Engineer: The site on this target, kinesin light chain from Rotaria, mixes aromatic and small nonpolar side chains with charged and hydroxyl-bearing ones. How does a helical minibinder of 69 residues cover the greasy part while giving the polar groups partners?

The target sequence is: MGEYSKALEYFQKALEIREKSLPSNHPDMVTIYSSIGSVHVKMEQYLKALEFYQKVLEIQQKTLSLDDHNLAITYHNIALTHYNMEEHSKALEFFKKTLEIREKSLPPNHPDMAALYYYIGSVYHHMKEDSIALSFFERAVEIGQLSLPENDSNLELYRQHLHELQHGL

The starting binder is: SKSREEIEREKEGIAEFVIRFAQLVPRKAKSEEDLKKADKFLREFNRLMNEGYDEEKMEELIRRLRAAR

Computed backbone of the complex, before any changes:
Amino acid sequence: MGEYSKALEYFQKALEIREKSLPSNHPDMVTIYSSIGSVHVKMEQYLKALEFYQKVLEIQQKTLSLDDHNLAITYHNIALTHYNMEEHSKALEFFKKTLEIREKSLPPNHPDMAALYYYIGSVYHHMKEDSIALSFFERAVEIGQLSLPENDSNLELYRQHLHELQHGL
Amino acid sequence: SKSREEIEREKEGIAEFVIRFAQLVPRKAKSEEDLKKADKFLREFNRLMNEGYDEEKMEELIRRLRAAR
Repeated sequence: MGEYSKALEYFQKALEIREKSLPSNHPDMVTIYSSIGSVHVKMEQYLKALEFYQKVLEIQQKTLSLDDHNLAITYHNIALTHYNMEEHSKALEFFKKTLEIREKSLPPNHPDMAALYYYIGSVYHHMKEDSIALSFFERAVEIGQLSLPENDSNLELYRQHLHELQHGL
Repeated sequence: SKSREEIEREKEGIAEFVIRFAQLVPRKAKSEEDLKKADKFLREFNRLMNEGYDEEKMEELIRRLRAAR
């Protein structure tokens, strides 16, 4: 924990140097804001993470097309942050925004689609919508089996949750 | 779900990357060109954070970051 706090102090110094070269709303600021946000997530500082991801989103909404894959990454990170906060409705809102873009831009059997279906299923399961959750877990496993190695840890996780739901565990 | 040991190693790798990157920035990033070179490391870091932590890839990224000093 102290090591992360020290690391974030160093990131703040790097941010300050960057802000001397670029305005805060410059597209090149997206990279360091995203980095800082993700470190805050690992520290379980979710409100701080959302603050930085909001800065990223504000830039990208002005500079990227609505279907841009980088915008989908930002929506996904915001969704995961809300998911970790157990804010189910907000997590689902942003996962659906992610899904809308990725369905247009990724192959249907892409491993990122499997991960997204898994998270959507997990949200519905937490909301006690188990029949809906089941269908999303089934899609996650189906795609994962086509796109991931047999012993992949994510595929095993998807299979575990599908099995648990099928058997009332 | 990751073991406590895996989580701890992940935290150590992330912290080391951040510290090393921040040490590079004051020494090398005096111009926009230098910042763009440093951004390559940030983009790779972001990919690891977004796509699932891979300890071997993080160790290689840190190794390359040390060599850039």

Analyst: Comparing each variant with the best design so far offers clues. All structures and outcomes here come from computation, not from experiment.

Engineer: What about A to V at position 15, where the binder's first helix rests against target E3?

Analyst: It is computed to be strongly unfavorable, and no reliable pose emerges. The helices may sit too close here for a branched side chain.

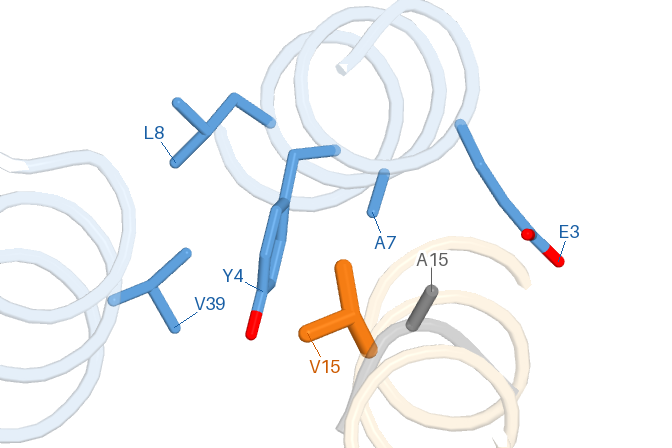
A to V at position 15, overlaid on the earlier pose near target E3, Y4 and A7, with the old side chain gray, the new orange and target residues blue. Each close-up shows one of several predicted models, with close polar atoms joined by dashes; the description keeps to bonds found in a majority of the models.

Engineer: Binder V18 lies against target A7 and F11. How does V to F at position 18 fare?

Analyst: It comes out far behind in the prediction, with the binder's placement uncertain. The ring is probably too bulky for that space.

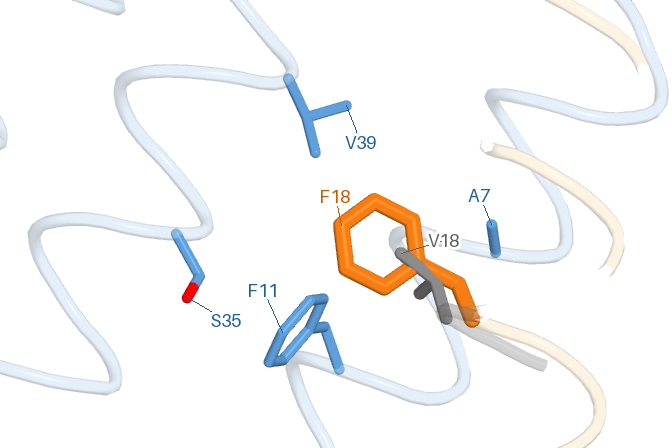
V to F at position 18, beside target A7, F11, S35 and V39.

Engineer: Take E to I at position 10 with D to R at position 39. The old residues form salt bridges to target K42 and R18, respectively.

Analyst: The calculation heavily disfavors the pair and settles on no pose. Both acids vanish, and the new arginine may repel target R18, but the blame cannot be divided.

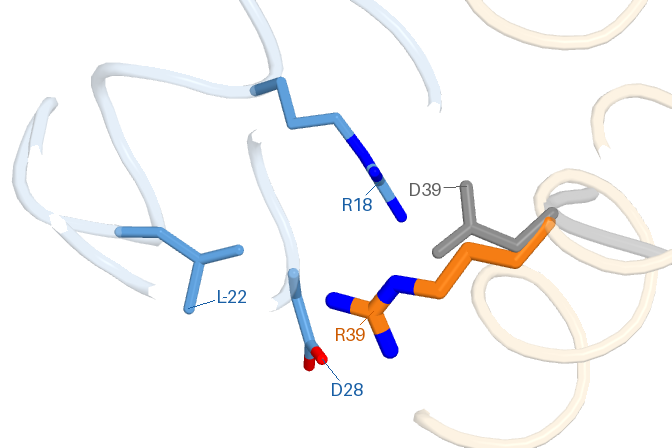
D to R at position 39, overlaid on the earlier pose near target R18, L22 and D28.

Engineer: And K to V at position 11, where lysine leans on target Y4?

Analyst: That is predicted to be very damaging, leaving no dependable pose. Valine may be too short to reach the tyrosine, and it suits helices less well.

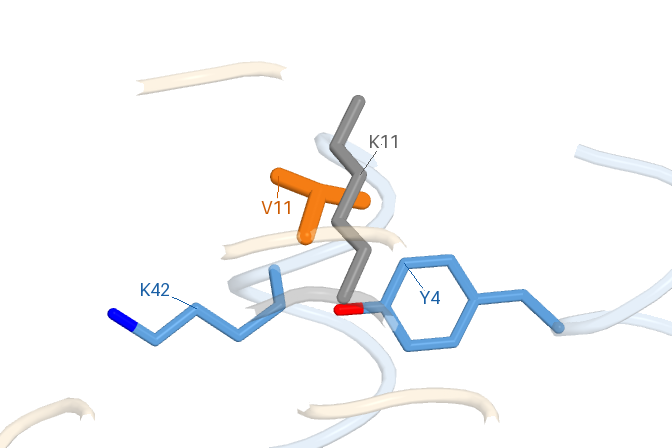
K to V at position 11, overlaid on the earlier pose near target Y4 and K42.

Engineer: Binder P26 touches target I17. What does P to I at position 26 do?

Analyst: It falls far behind in the prediction. There are no trustworthy contacts to explain why, though branching next to the backbone may fit poorly.

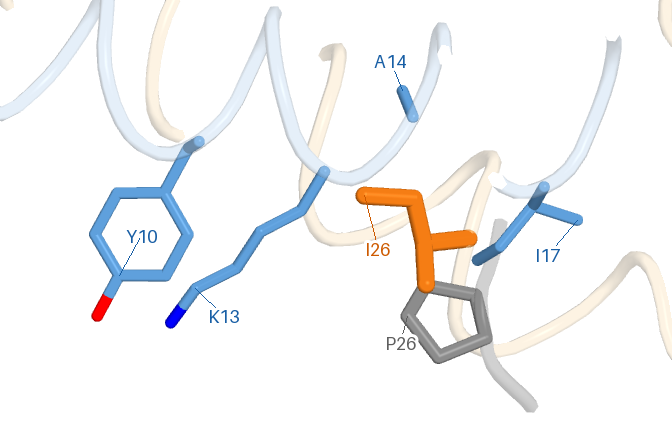
P to I at position 26, overlaid on the earlier pose near target Y10, K13 and I17.

Engineer: Suppose K to L at position 11 accompanies V to A at position 18, changing the residues that meet target Y4, A7 and F11.

Analyst: The combination is computed to be unfavorable, and its pose is unresolved. Lost packing is possible, but this variant alone cannot separate the edits.

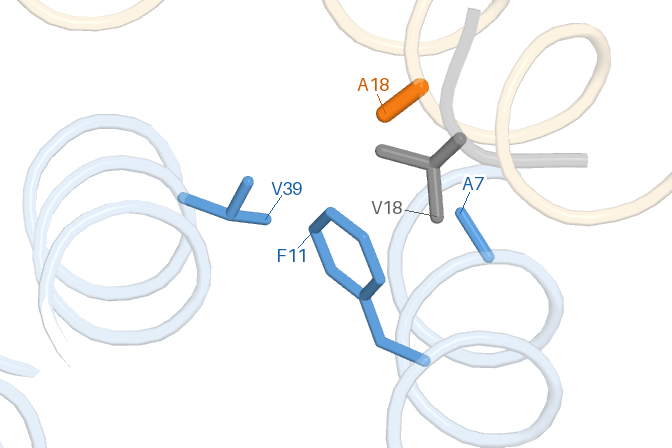
V to A at position 18, overlaid on the earlier pose near target A7, F11 and V39.

Engineer: At those same contacts, what about K to F at position 11 with V to A at position 18?

Analyst: This is predicted to be tolerated, without gain, so the starting design stays. Binder F11 meets target Y4 and K42, while binder A18 still reaches target A7 and F11. Only position 11 differs from the previous variant, suggesting that a ring serves better than leucine beside the tyrosine.

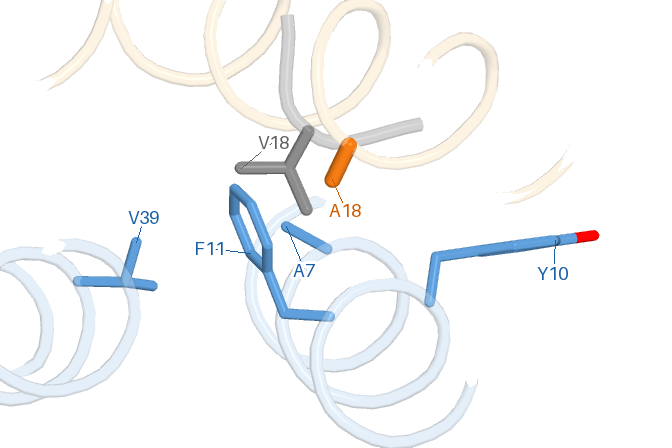
V to A at position 18, beside target A7, Y10, F11 and V39.

Engineer: Binder I14 sits against target Y4 and K42. How about I to L at position 14?

Analyst: The calculation disfavors it and cannot place the binder with confidence. The two side chains are equal in size, so shape presumably matters.

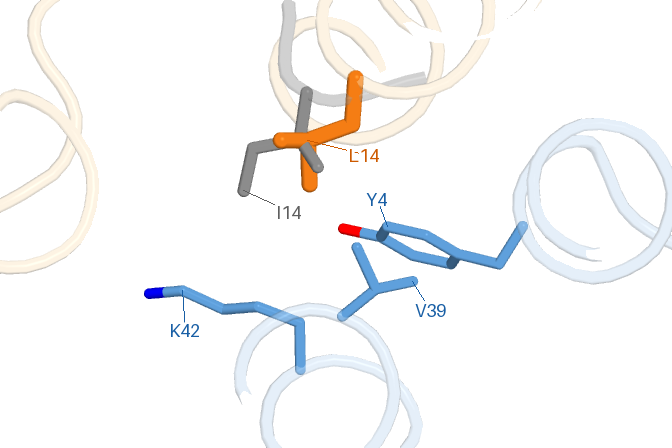
I to L at position 14, beside target Y4, V39 and K42.

Engineer: Consider I to E at position 14, at that same spot, with M to A at position 58, which has no steady target contact from the third helix.

Analyst: The pair comes out ahead in the prediction, and both edits are carried forward. Binder E14 hydrogen-bonds to target Y4 and forms a salt bridge with target K42, replacing the one from binder E10. Binder K2 no longer sits near that like charge, and binder K11 leaves the tyrosine. Glutamate plausibly satisfies both polar groups, though neither edit is tested alone.

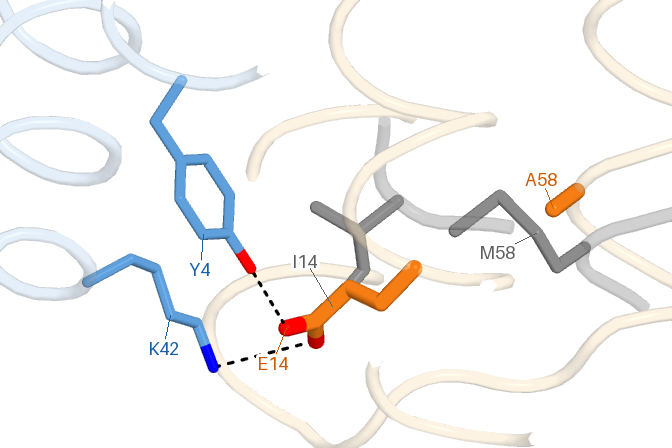
I to E at position 14 and M to A at position 58, with the old binder overlaid on the new pose and target Y4 and K42 drawn.

Engineer: In the second helix, binder L35 contacts target R18, and binder F45 covers target F11, S35 and V39. What about L to Y at position 35 with F to A at position 45?

Analyst: Together they are computed to be highly unfavorable, with no convincing pose. Removing the ring may leave a hollow over the nonpolar patch, although the tyrosine could also contribute.

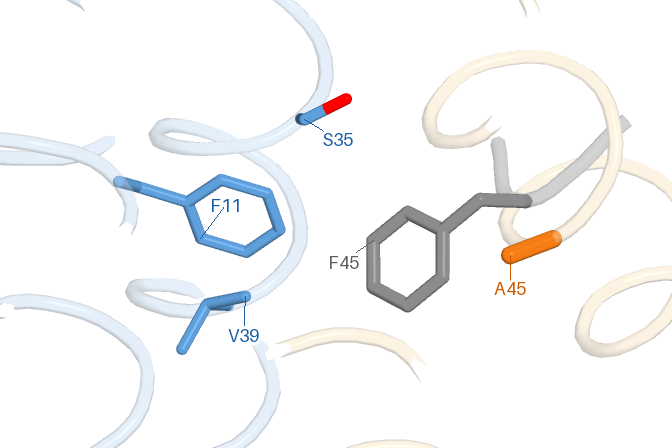
F to A at position 45, overlaid on the earlier pose near target F11, S35 and V39.

Engineer: Binder P26 now touches target Y10, K13 and A14. What follows from P to H at position 26?

Analyst: It is strongly favored by the calculation and joins the best design so far. Histidine lies against target Y10 and K13, and binder K36 gains a salt bridge to target D28. Replacing proline may relax the helix; isoleucine's earlier result could reflect its branching or the different surrounding sequence.

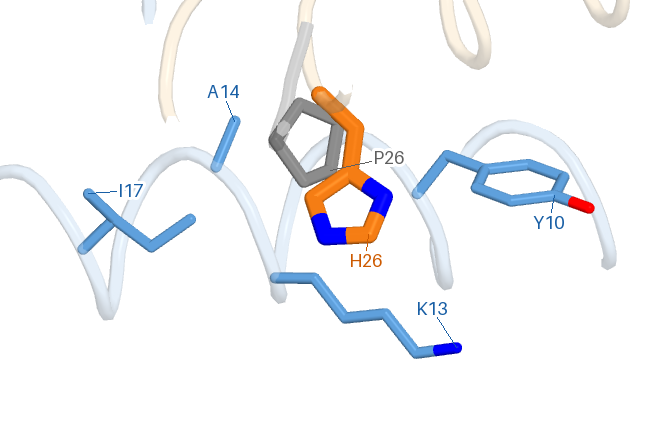
P to H at position 26, beside target Y10, K13, A14 and I17.

Engineer: Binder N46 touches target S34 and hydrogen-bonds to the backbone and side chain of target S35. And N to Q at position 46?

Analyst: That comes out behind in the prediction. Glutamine bonds to target S34 and gives up S35, so the extra carbon probably carries the amide past its better partner.

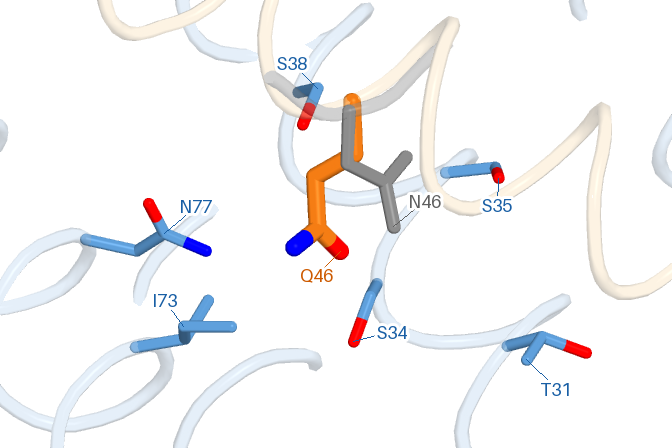
N to Q at position 46, beside target T31, S34, S35 and S38.

Engineer: What of N to G at position 50, where asparagine hydrogen-bonds to target S38 and N77?

Analyst: It is predicted to be severely damaging, and the pose becomes uncertain. Glycine lacks the amide for those bonds and may also loosen the helix.

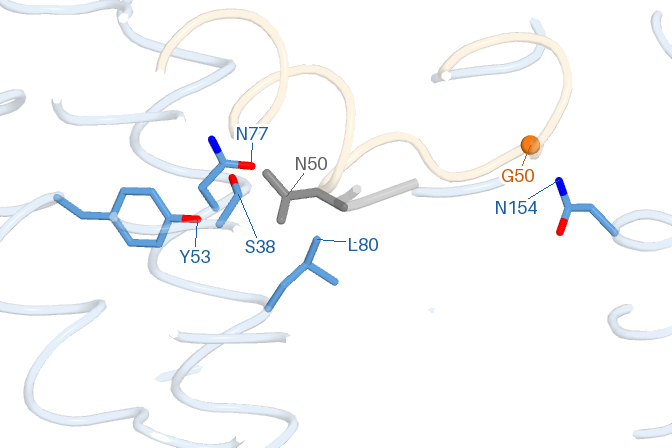
N to G at position 50, overlaid on the earlier pose near target S38 and N77.

Engineer: Binder K36 pairs with target D28. How does K to N at position 36 compare?

Analyst: The calculation disfavors it. Asparagine hydrogen-bonds to target R18 instead, which apparently does not repay the lost salt bridge.

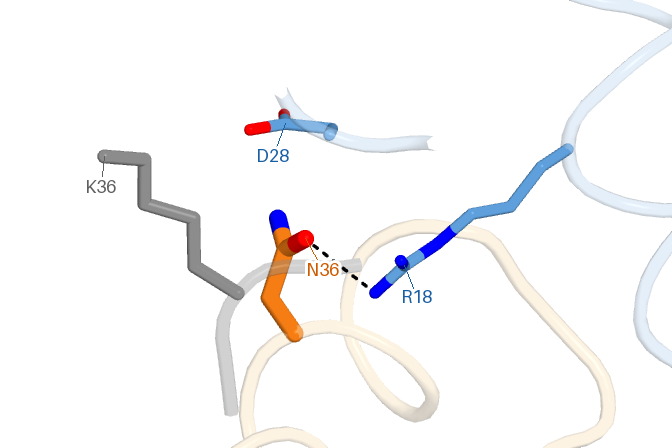
K to N at position 36, beside target R18 and D28.

Engineer: Binder I19 currently rests on target K6. What happens with I to R at position 19?

Analyst: It is predicted to be advantageous and is kept. Arginine retains that contact and adds a salt bridge to target E3. Its long stem and charged tip seem to suit this mixed surface, even though binder F45 loses touch with target V39.

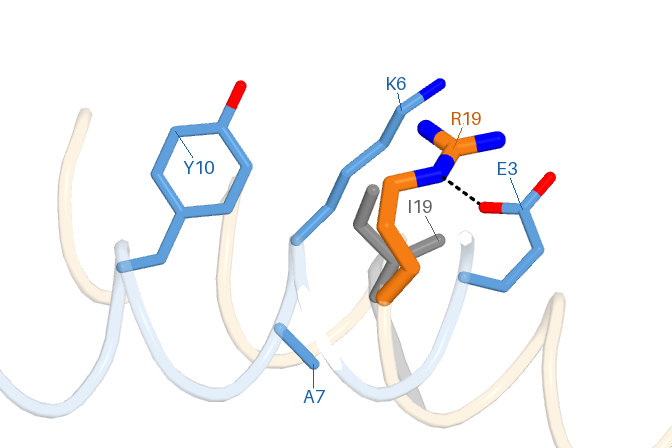
I to R at position 19, beside target E3, K6, A7 and Y10.

Engineer: Binder A22 nestles among target A7, Y10 and F11, while binder L35 meets target A14, I17 and R18. What about A to L at position 22 with L to Q at position 35?

Analyst: The variant lands far behind in the prediction, without a credible pose. Crowding at 22, lost nonpolar packing at 35, or both could be responsible.

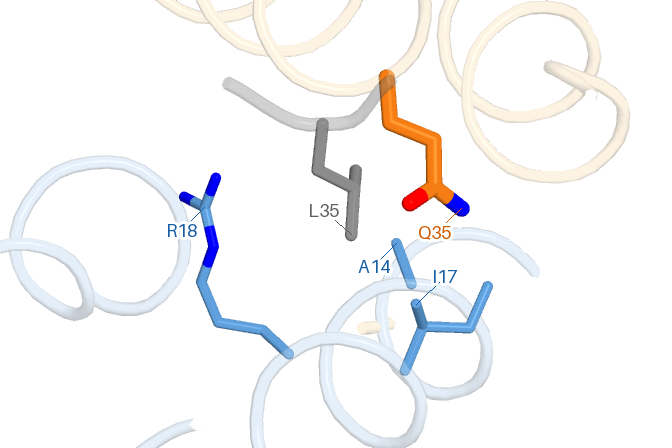
L to Q at position 35, overlaid on the earlier pose near target A14, I17 and R18.

Engineer: And V to H at position 25, where valine only grazes target A14?

Analyst: It is computed to be about neutral and is not kept. Histidine merely brushes target A14 and R18. Binder L42 gains packing while binder E32 loses its salt bridge to target R18, changes that may cancel.

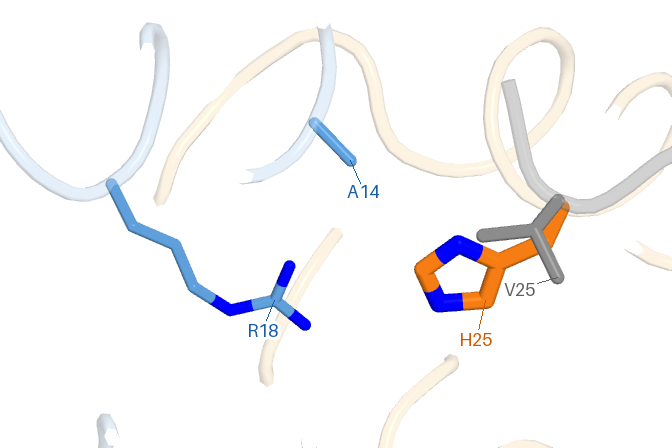
V to H at position 25, beside target A14 and R18.

Engineer: Binder H26 lies on target Y10 and K13. What does H to L at position 26 change?

Analyst: The two come out about level in the prediction, so histidine stays. Leucine covers the same residues plus target A14, suggesting that the earlier gain needs no chemistry unique to histidine.

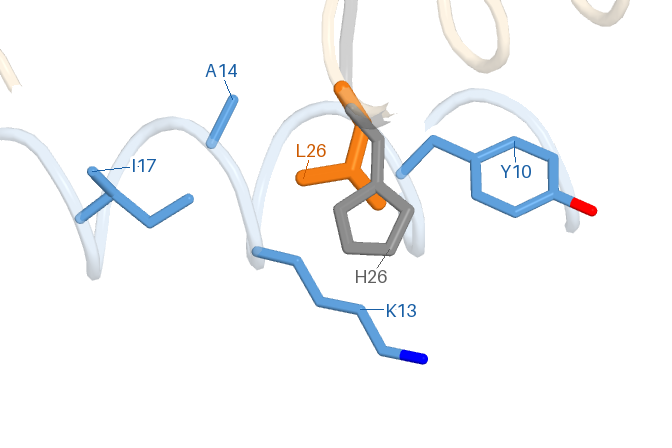
H to L at position 26, beside target Y10, K13, A14 and I17.

Engineer: How about L to F at position 35? Leucine touches target A14, I17 and R18, with a backbone hydrogen bond to that arginine.

Analyst: It is predicted to be tolerated but no better, so leucine remains. The ring meets target I17, R18 and L22, apparently trading the hydrogen bond and one contact for another. Room for a ring hints that losing binder F45 hurt the earlier tyrosine variant, though the hydroxyl is never tested alone.

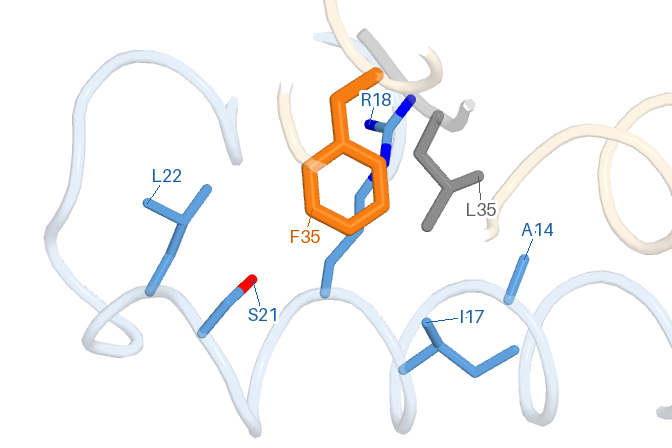
L to F at position 35, beside target A14, I17, R18 and L22.

Engineer: Which design is best overall?

Analyst: The one combining I to E at position 14, I to R at position 19, P to H at position 26 and M to A at position 58. It comes out far ahead of the start in the prediction, with a confidently modelled interface.

Its sequence is: SKSREEIEREKEGEAEFVRRFAQLVHRKAKSEEDLKKADKFLREFNRLMNEGYDEEKAEELIRRLRAAR

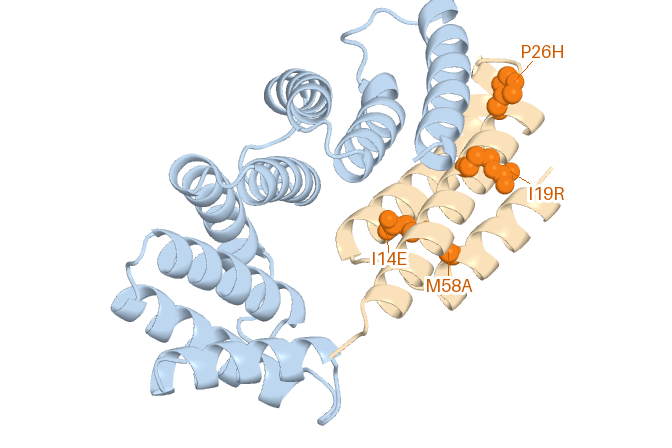
The final complex, with the target pale blue, the binder pale orange and side chains that differ from the start as orange spheres.

Engineer: So what does this target want from a binder?

Analyst: The predictions favor a snug nonpolar center: small residues at binder positions 15, 18 and probably 22, the rings of binder F21 and F45 against target F11, and leucine or phenylalanine at 35. Histidine or leucine suits position 26, against target Y10 and K13.

Around that center they favor matched polar partners: binder E14 for target Y4 and K42, binder R19 for target E3, binder K36 for target D28 and probably binder D39 for target R18. Asparagines at 46 and 50 supply hydrogen bonds to target S35 and N77.

They disfavor extra bulk at binder positions 15 and 18, valine at 11, leucine at 14, proline or isoleucine at 26, a longer amide at 46 and glycine at 50. The advice on positions 22, 39 and 45, and on glutamate at 14, rests on paired edits, and that on 21 rests on modelled contacts alone.